Antibody Fv variants against a BolA/IbaG family iron-sulfur metabolism protein

Target, from the Bacteroidota/Chlorobiota group: MTQQEFYDELKALAAQKEIKVRLEAGNFEGGLCTVDHQQVILINRRHHQTRRVNVLARALHEVGLDDLYVKPALRDRIDDEVAANMSTE

Starting Fv: VH: QVQLQQSGPRLVRPSQTLSLTCAISGDSISIDDDEWSWIRQSPSRGLEWLGRTQFHDEWTNDYAVSVKSRITVNPDTSRNQFTLQLNSVTPEDTALYYCARTTDDENAIFIPFAYWGQGTLVTVSS VL: QSALTQPASVSGSPGQSITISCTGTSSGGVDIPLLSWYQQHPDKAPKVLLYEVSKRPSGVSSRFSGSKSGNTASLTISGLQAEDQADYHCSSRAGIFTYVFGGGTKLTVL

Here is the predicted structure of the unmutated complex.
């Protein structure tokens, strides 16, 4: 699965949670935020595709996916990113 | 070659709705993450960004605070165009109106207002 | 009052370099790293000169350069030519979802 395919699959999960993914240019990392009293996942347009996938994966983990079917490859990708982001010894 | 061709009335009476159209040739309006904006210019206020529409899974609109209560920007994918509606106009809305496209190109990421229409001078007068 | 402030006019002689400034207000919420510059000749639509402060689209002369320091972006035109006589506008994001323009600068080539 390519990074574009991961991105598209993660967007589909966000849609099932009724959370919009907004792509904007800026100097922010992105992630889960609130716009006009609604949850939105903000993605920085200036990031490479892999970094966009990482941000989206972390945001969806924060939202919670226990109530959805997630393809094994996609679940592995989310878990890998969360583990990598937590790895400080 | 991308071109933005504007059309619409040049005279509008106070309290009416100003409606302008921007037709796109050379590319689809449905290109992901492009922004389709309306900008106006007057001697007293210079260039003023009014609002945009953008497609990312769905159409999203953002508007300048100064006009947010009166403005609508609508995409029309079947005609490959987008429109401006500005309600309840006053003489202060007299301006040269432009449509503009924000897009990536093959060698650049995110060029704000990379393409502009020709401009439409709209006079709001009795 | 715009969140981006430009001088009303600047002038220079052919061959000189000139600089036009664009300064964000402290309360304006502008994103200077994403600032763009536009050239506008009389009766013409604006044309993008620079984006992200200093990057040039294809077809824009290297005589146009940009820089920033703090809340101020600067457009420099080197080797000034008669056809550079025009209005120059800066623009940036204001917050995440909107844009603002500076008031514009009229460049006169003497």
């Amino acid at each position: 699965m390519t990074q574009q395919e991961f991105y598209d699959e993660l967007k589909a999960l966000a849609a099932q949670k009724e959370i919009k993914v907004r792509l904007e240019a800026g100097n922010f990392e992105g992630g889960l935020c609130t716009v006009d009293h609604q949850q939105v996942i903000l993605i920085n347009r200036r990031h490479h595709q892999t970094r966009r996938v990482n941000v989206l994966a972390r945001a969806l983990h924060e939202v919670g996916l226990d109530d959805l079917y997630v393809k094994p490859a996609l679940r592995d990708r989310i878990d890998d990113e969360v583990a990598a982001n937590m790895s400080t010894e | 070659q991308v071109q933005l061709q504007q059309s619409g009335p040049r005279l509008v009476r106070p309290s009416q709705t100003l409606s302008l159209t921007c037709a796109i040739s050379g590319d689809s309006i449905s290109i992901d993450d492009d922004e389709w904006s309306w900008i106006r210019q007057s001697p007293s206020r210079g260039l003023e960004w009014l609002g945009r529409t953008q497609f990312h899974d769905e159409w999203t609109n953002d508007y300048a605070v100064s006009v947010k209560s009166r403005i609508t920007v609508n995409p029309d994918t079947s005609r490959n165009q987008f429109t401006l509606q500005l309600n309840s106009v006053t003489p202060e809305d007299t301006a040269l109106y432009y449509c503009a496209r924000t897009t990536d190109d093959e060698n650049a990421i995110f060029i704000p207002f990379a393409y502009w229409g020709q401009g439409t001078l709209v006079t709001v007068s009795s | 009052q715009s969140a981006l402030t430009q001088p009303a006019s600047v002038s220079g002689s052919p061959g000189q370099s000139i600089t036009i400034s664009c300064t964000g207000t402290s309360s304006g919420g502008v994103d200077i790293p994403l600032l763009s510059w536009y050239q506008q000749h009389p009766d013409k639509a604006p044309k993008v000169l620079l984006y992200e402060v200093s990057k040039r689209p294809s077809g824009v002369s290297s005589r146009f350069s940009g820089s920033k320091s703090g809340n101020t972006a600067s457009l420099t035109i080197s080797g000034l030519q008669a056809e550079d006589q025009a209005d120059y506008h800066c623009s940036s994001r204001a917050g995440i979802f909107t844009y603002v323009f500076g008031g514009g600068t009229k460049l006169t080539v003497l």

The site centered on a target strand running from Val21 to Glu24 and the loop that followed it, Ala25 to Phe28. Target Lys11, Lys20, Arg22, Arg45 and Arg46 made much of this surface basic, Glu24 set a negative charge among them, and Leu23, Phe28, Val35 and Leu42 offered nonpolar side chains.

Every binding outcome here comes from a computed assessment of a predicted structure, and nothing was measured. Antibody residues are labelled heavy or light and numbered sequentially along each chain. Each variant was made from the best design up to that point, called the parent sequence, and compared with it.

1. Light P33D, in CDR-L1, was predicted to strengthen binding. The proline had only rested against target Asn27, whereas the aspartate kept that contact and added a hydrogen bond. An amide side chain can donate to a carboxylate, which probably explained the gain. The mutation was carried forward.

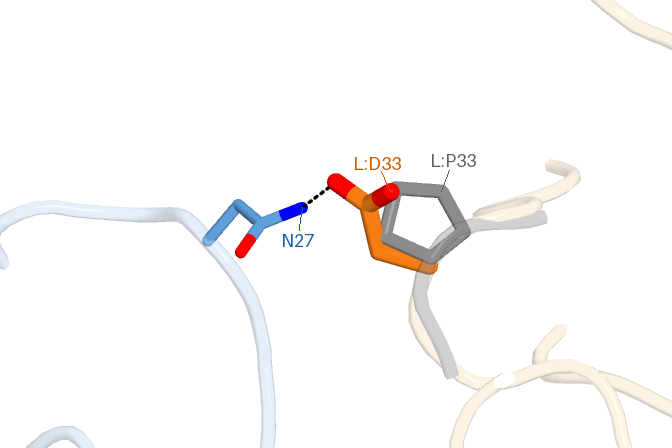
Light P33D beside target Asn27, with the old side chain in gray, the new one in orange and the target in blue. Here and below, any dashes link polar atoms that lie close in one sampled model; the text counts only contacts that most of the models share.

2. Heavy F110L in CDR-H3, together with light E52D in CDR-L2, was favored by the calculation. Heavy Phe110 had lain against target Ala25 and Arg45, while the leucine only grazed Arg45. The shorter acid at light 52 kept the salt bridge to target Arg46, and heavy Asp33 lost its packing against target Leu23. These sparser contacts did not explain the improvement, and neither mutation could be credited alone. Both entered the parent sequence.

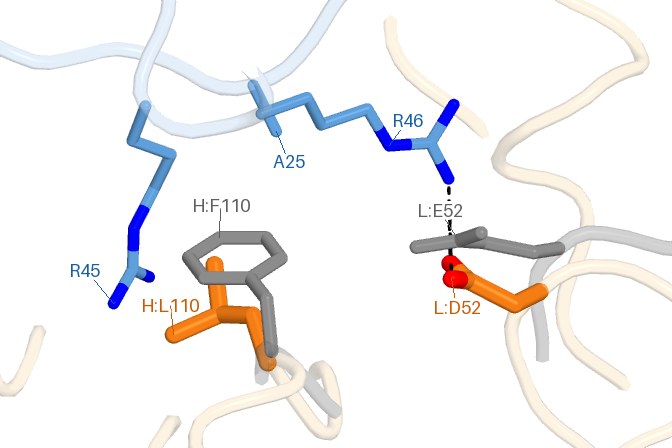
Heavy F110L and light E52D with target Ala25, Arg45 and Arg46.

3. Heavy R52V and T60Y, both in CDR-H2, were predicted to weaken binding greatly. In the parent sequence, heavy Arg52 formed a salt bridge with target Glu24 despite lying near target Arg22, against which heavy Thr60 packed. The variant could not be placed reliably on the target, so its contacts were unknown. Losing the charge pair, crowding by the tyrosine, or both may have been responsible.

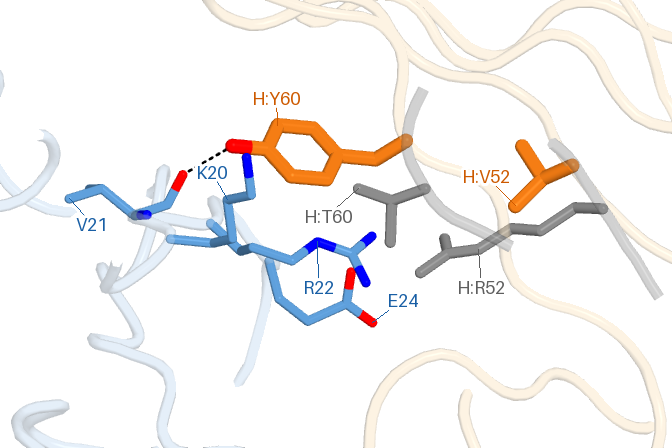
Heavy R52V and T60Y with target Lys20, Val21, Arg22 and Glu24.

4. The calculation disfavored light I96V, in CDR-L3. Valine met the same target residues as isoleucine: Glu24, Phe28 and Leu42. With the partners unchanged, the cause was unclear, though a side chain one carbon smaller may have filled this largely nonpolar patch less well.

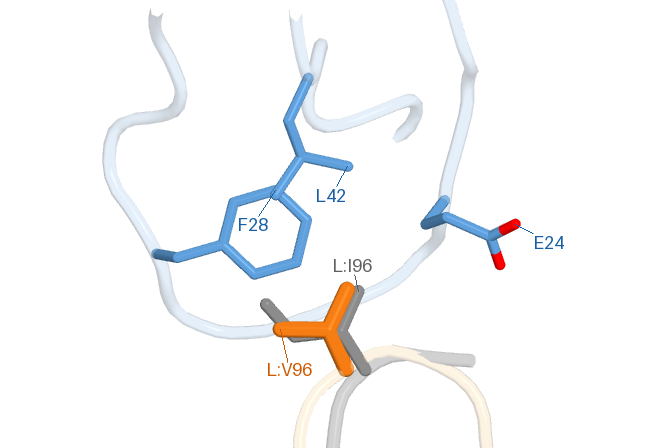
Light I96V with target Glu24, Phe28 and Leu42.

5. Heavy T60S was predicted to weaken binding. Serine kept the threonine's contact with target Arg22 and added a hydrogen bond to target Lys20, while heavy Asp33, Gln54 and Trp59 gained hydrogen bonds involving backbone atoms. However, heavy Glu58 lost its salt bridge to target Lys20, and light Ile96 no longer packed against target Glu24. Those losses may have outweighed the new hydrogen bonds.

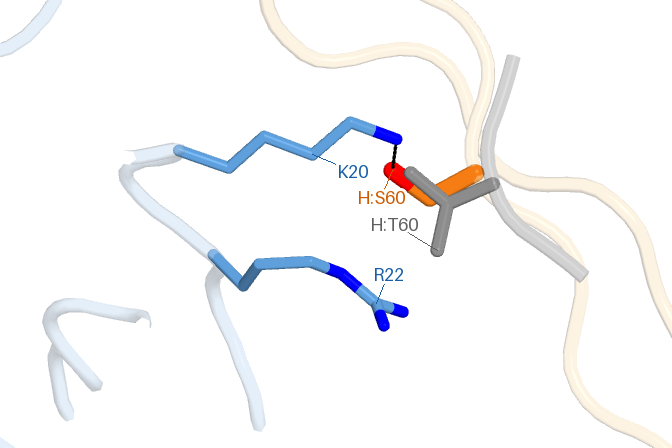
Heavy T60S with target Lys20 and Arg22.

6. Pairing heavy R52H with light D52R was strongly disfavored by the calculation. Each mutation replaced a salt-bridging residue: heavy Arg52 had paired with target Glu24, and light Asp52 with target Arg46. No dependable model of the complex emerged. Histidine is shorter than arginine and mostly neutral, and an arginine at light 52 would face another positive charge, so either change could have done harm.

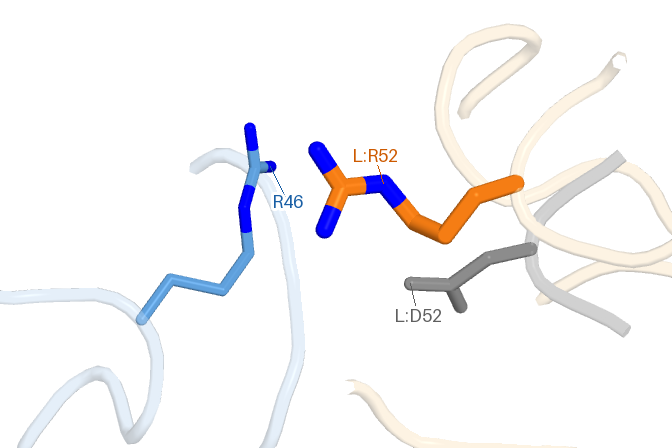
Light D52R with target Arg46.

7. With light I96F, binding was predicted to weaken. Isoleucine had spanned target Glu24, Phe28 and Leu42, but phenylalanine reached only Leu42. Light Asp31 also lost its hydrogen bond to target Asn27, and new contacts from heavy Asp33 and Glu35 to target Arg45 apparently did not compensate. Taken with the valine result, this suggested that shape mattered here as well as nonpolar character.

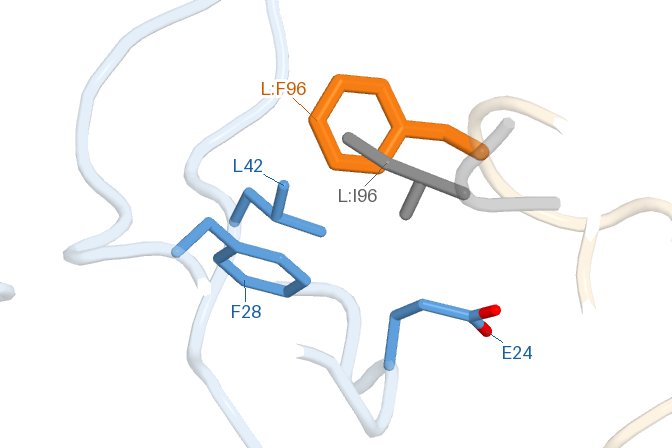
Light I96F with target Glu24, Phe28 and Leu42.

8. Heavy L110F combined with light D33I was disfavored by the calculation. The restored phenylalanine again covered target Ala25 and Arg45. Light Asp33 had made a hydrogen bond to target Asn27 and a backbone hydrogen bond with target Arg46, whereas isoleucine merely leaned on Asn27. Light Asp31 lost its bond to that asparagine too. The result fitted the polar preference seen in variant 1, although the heavy mutation may have contributed.

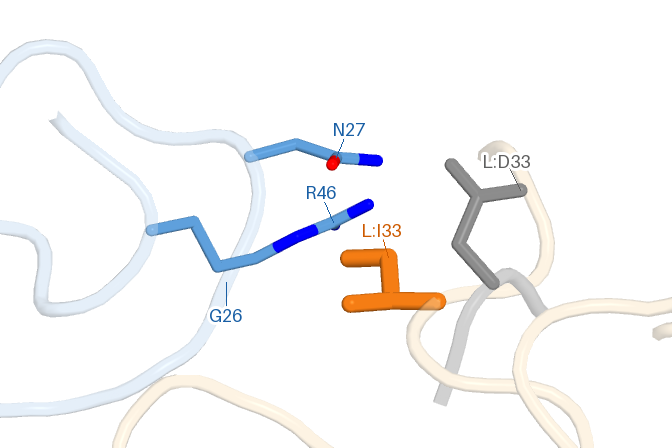
Light D33I with target Gly26, Asn27 and Arg46.

9. Light R93H, in CDR-L3, left predicted binding about unchanged. The arginine's salt bridge to target Glu24 disappeared, and histidine only brushed target Ala25. That bridge therefore seemed dispensable, perhaps because heavy Arg52 also paired with the same glutamate. The parent sequence kept its arginine.

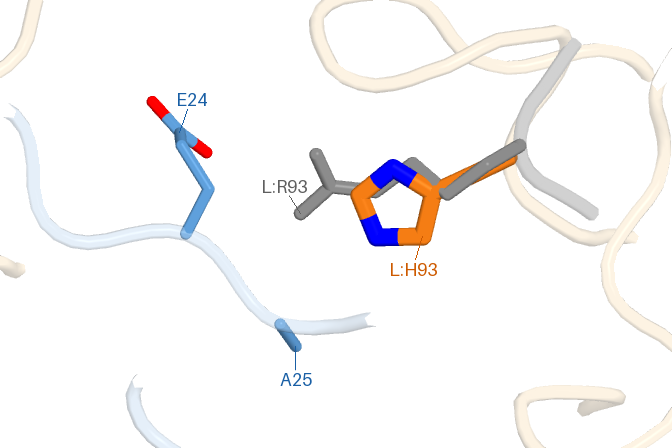
Light R93H with target Glu24 and Ala25.

10. Heavy D104Q, in CDR-H3, and light R93I were together predicted to weaken binding. Heavy 104 went from a salt bridge with target Arg45 to a marginal contact, and light 93 exchanged its bridge to target Glu24 for a slight touch on target Ala25. Since variant 9 had tolerated losing the latter bridge, the heavy mutation was the likelier cause, but isoleucine at light 93 was never tested alone.

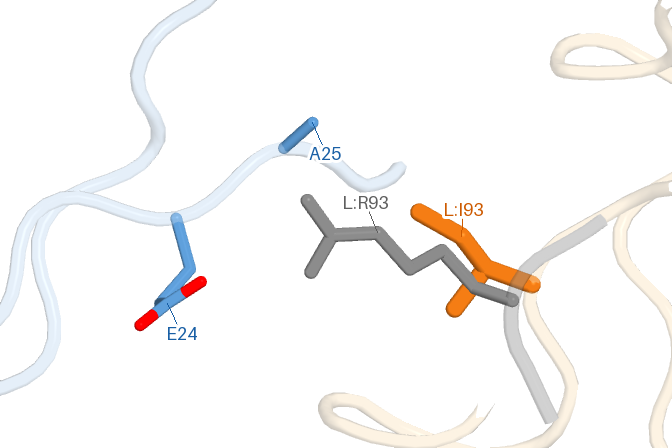
Light R93I with target Glu24 and Ala25.

11. Heavy H56D, in CDR-H2, with light I96V made no appreciable difference to predicted binding. Heavy 56 traded packing against target Leu23 for a salt bridge to target Lys11, and the valine retained the isoleucine's partners. Because light I96V alone had been disfavored, the aspartate may have offset its cost. Neither mutation was kept.

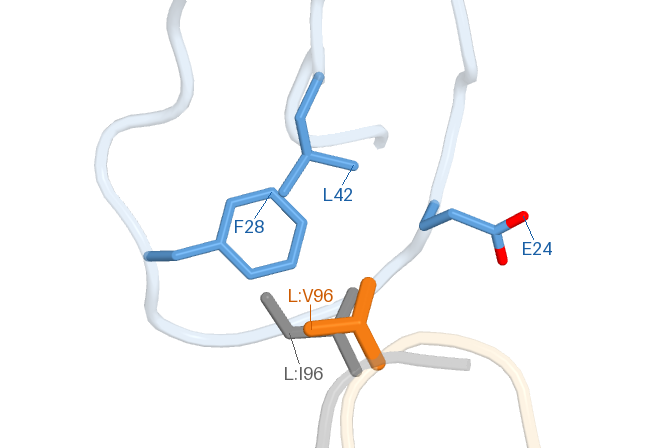
Light I96V with target Glu24, Phe28 and Leu42.

12. The calculation favored light D52E together with light R93K. Lysine preserved the arginine's salt bridge to target Glu24. The glutamate, a return to the starting residue, made no consistent target contact in this model, whereas aspartate had paired with target Arg46. The contacts offered no explanation for the gain, which belonged to the pair. Both mutations were carried forward.

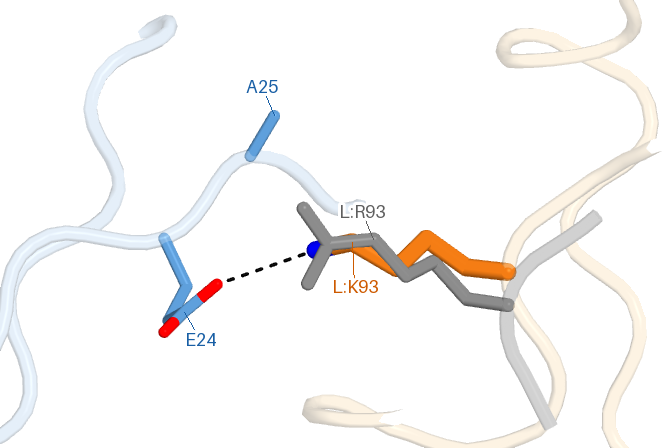
Light R93K with target Glu24 and Ala25.

13. Heavy Q54F and T60W, in CDR-H2, were predicted to weaken binding. Heavy Gln54 had skimmed target Arg22, Leu23 and Glu24, and phenylalanine made only faint contact with Arg22 and Glu24. Heavy Thor60 lay against target Lys20 in the parent model, and tryptophan extended this to Arg22. Large aromatic rings may have suited this charged stretch poorly, though the contacts showed no clear cause.

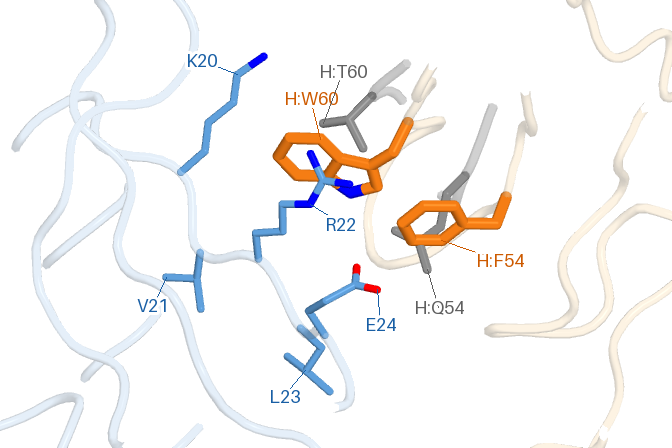
Heavy Q54F and T60W with target Lys20 through Glu24.

14. Heavy D33L, in CDR-H1, was predicted to strengthen binding. The aspartate had hardly reached target Leu23 and Arg45, while leucine settled against Leu23. Exchanging a charge that had no firm partner for contact between two nonpolar side chains plausibly accounted for the gain. The mutation joined the parent sequence.

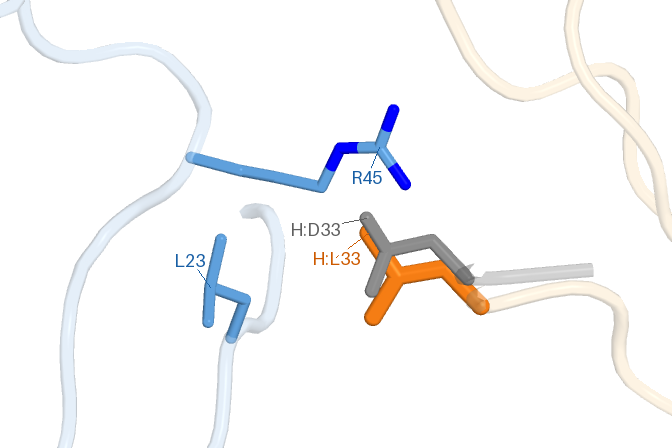
Heavy D33L with target Leu23 and Arg45.

15. Light I96G was heavily disfavored by the calculation. Without a side chain, the position lost target Phe28 and Leu42 and kept only a glancing contact with Glu24. Uncovering the nonpolar patch was the likely cause, and glycine may also have loosened the loop. The parent sequence stood.

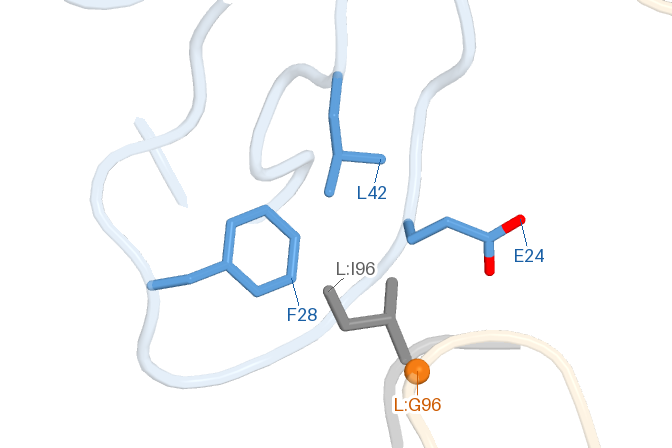
Light I96G with target Glu24, Phe28 and Leu42.

The best design was variant 14: VH: QVQLQQSGPRLVRPSQTLSLTCAISGDSISIDLDEWSWIRQSPSRGLEWLGRTQFHDEWTNDYAVSVKSRITVNPDTSRNQFTLQLNSVTPEDTALYYCARTTDDENAILIPFAYWGQGTLVTVSS VL: QSALTQPASVSGSPGQSITISCTGTSSGGVDIDLLSWYQQHPDKAPKVLLYEVSKRPSGVSSRFSGSKSGNTASLTISGLQAEDQADYHCSSKAGIFTYVFGGGTKLTVL

It differed from the start by heavy D33L and F110L and light P33D and R93K, light 52 having returned to glutamate. Its interface was modelled with confidence, and the calculation favored it over the starting Fv by a wide margin.

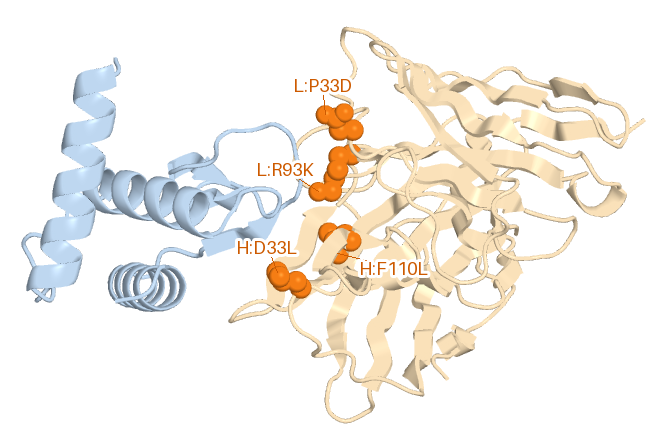
The final complex, with the target in pale blue, the Fv in pale orange and side chains that differ from the start as orange spheres.

Overall, the predictions favored well-fitted aliphatic side chains on the target's nonpolar patches and complementary polar groups around them. The clearest evidence came from single mutations: isoleucine at light 96 against target Phe28 and Leu42, leucine at heavy 33 against target Leu23, and aspartate at light 33 bonded to target Asn27. Light Phe97, which lay across target Arg22, Glu24, Val35 and Leu42, was never varied.

The favored design also paired heavy Arg52 with target Glu24, heavy Asp104 with target Arg45 and, in the final model, light Glu52 with target Arg46. Support for these residues, as for heavy Leu110 and light Lys93, came only from double mutations, and light 93 tolerated histidine. Salt bridges from heavy Asp57, Asp62 and Lys68 to target Lys11, Arg22 and Asp36, respectively, went untested.

The predictions argued against smaller residues or phenylalanine at light 96, and against combinations that removed the charge at heavy 52 or heavy 104 or reversed it at light 52. They also favored keeping threonine at heavy 60, since every variant that replaced it fared worse, even when new contacts appeared.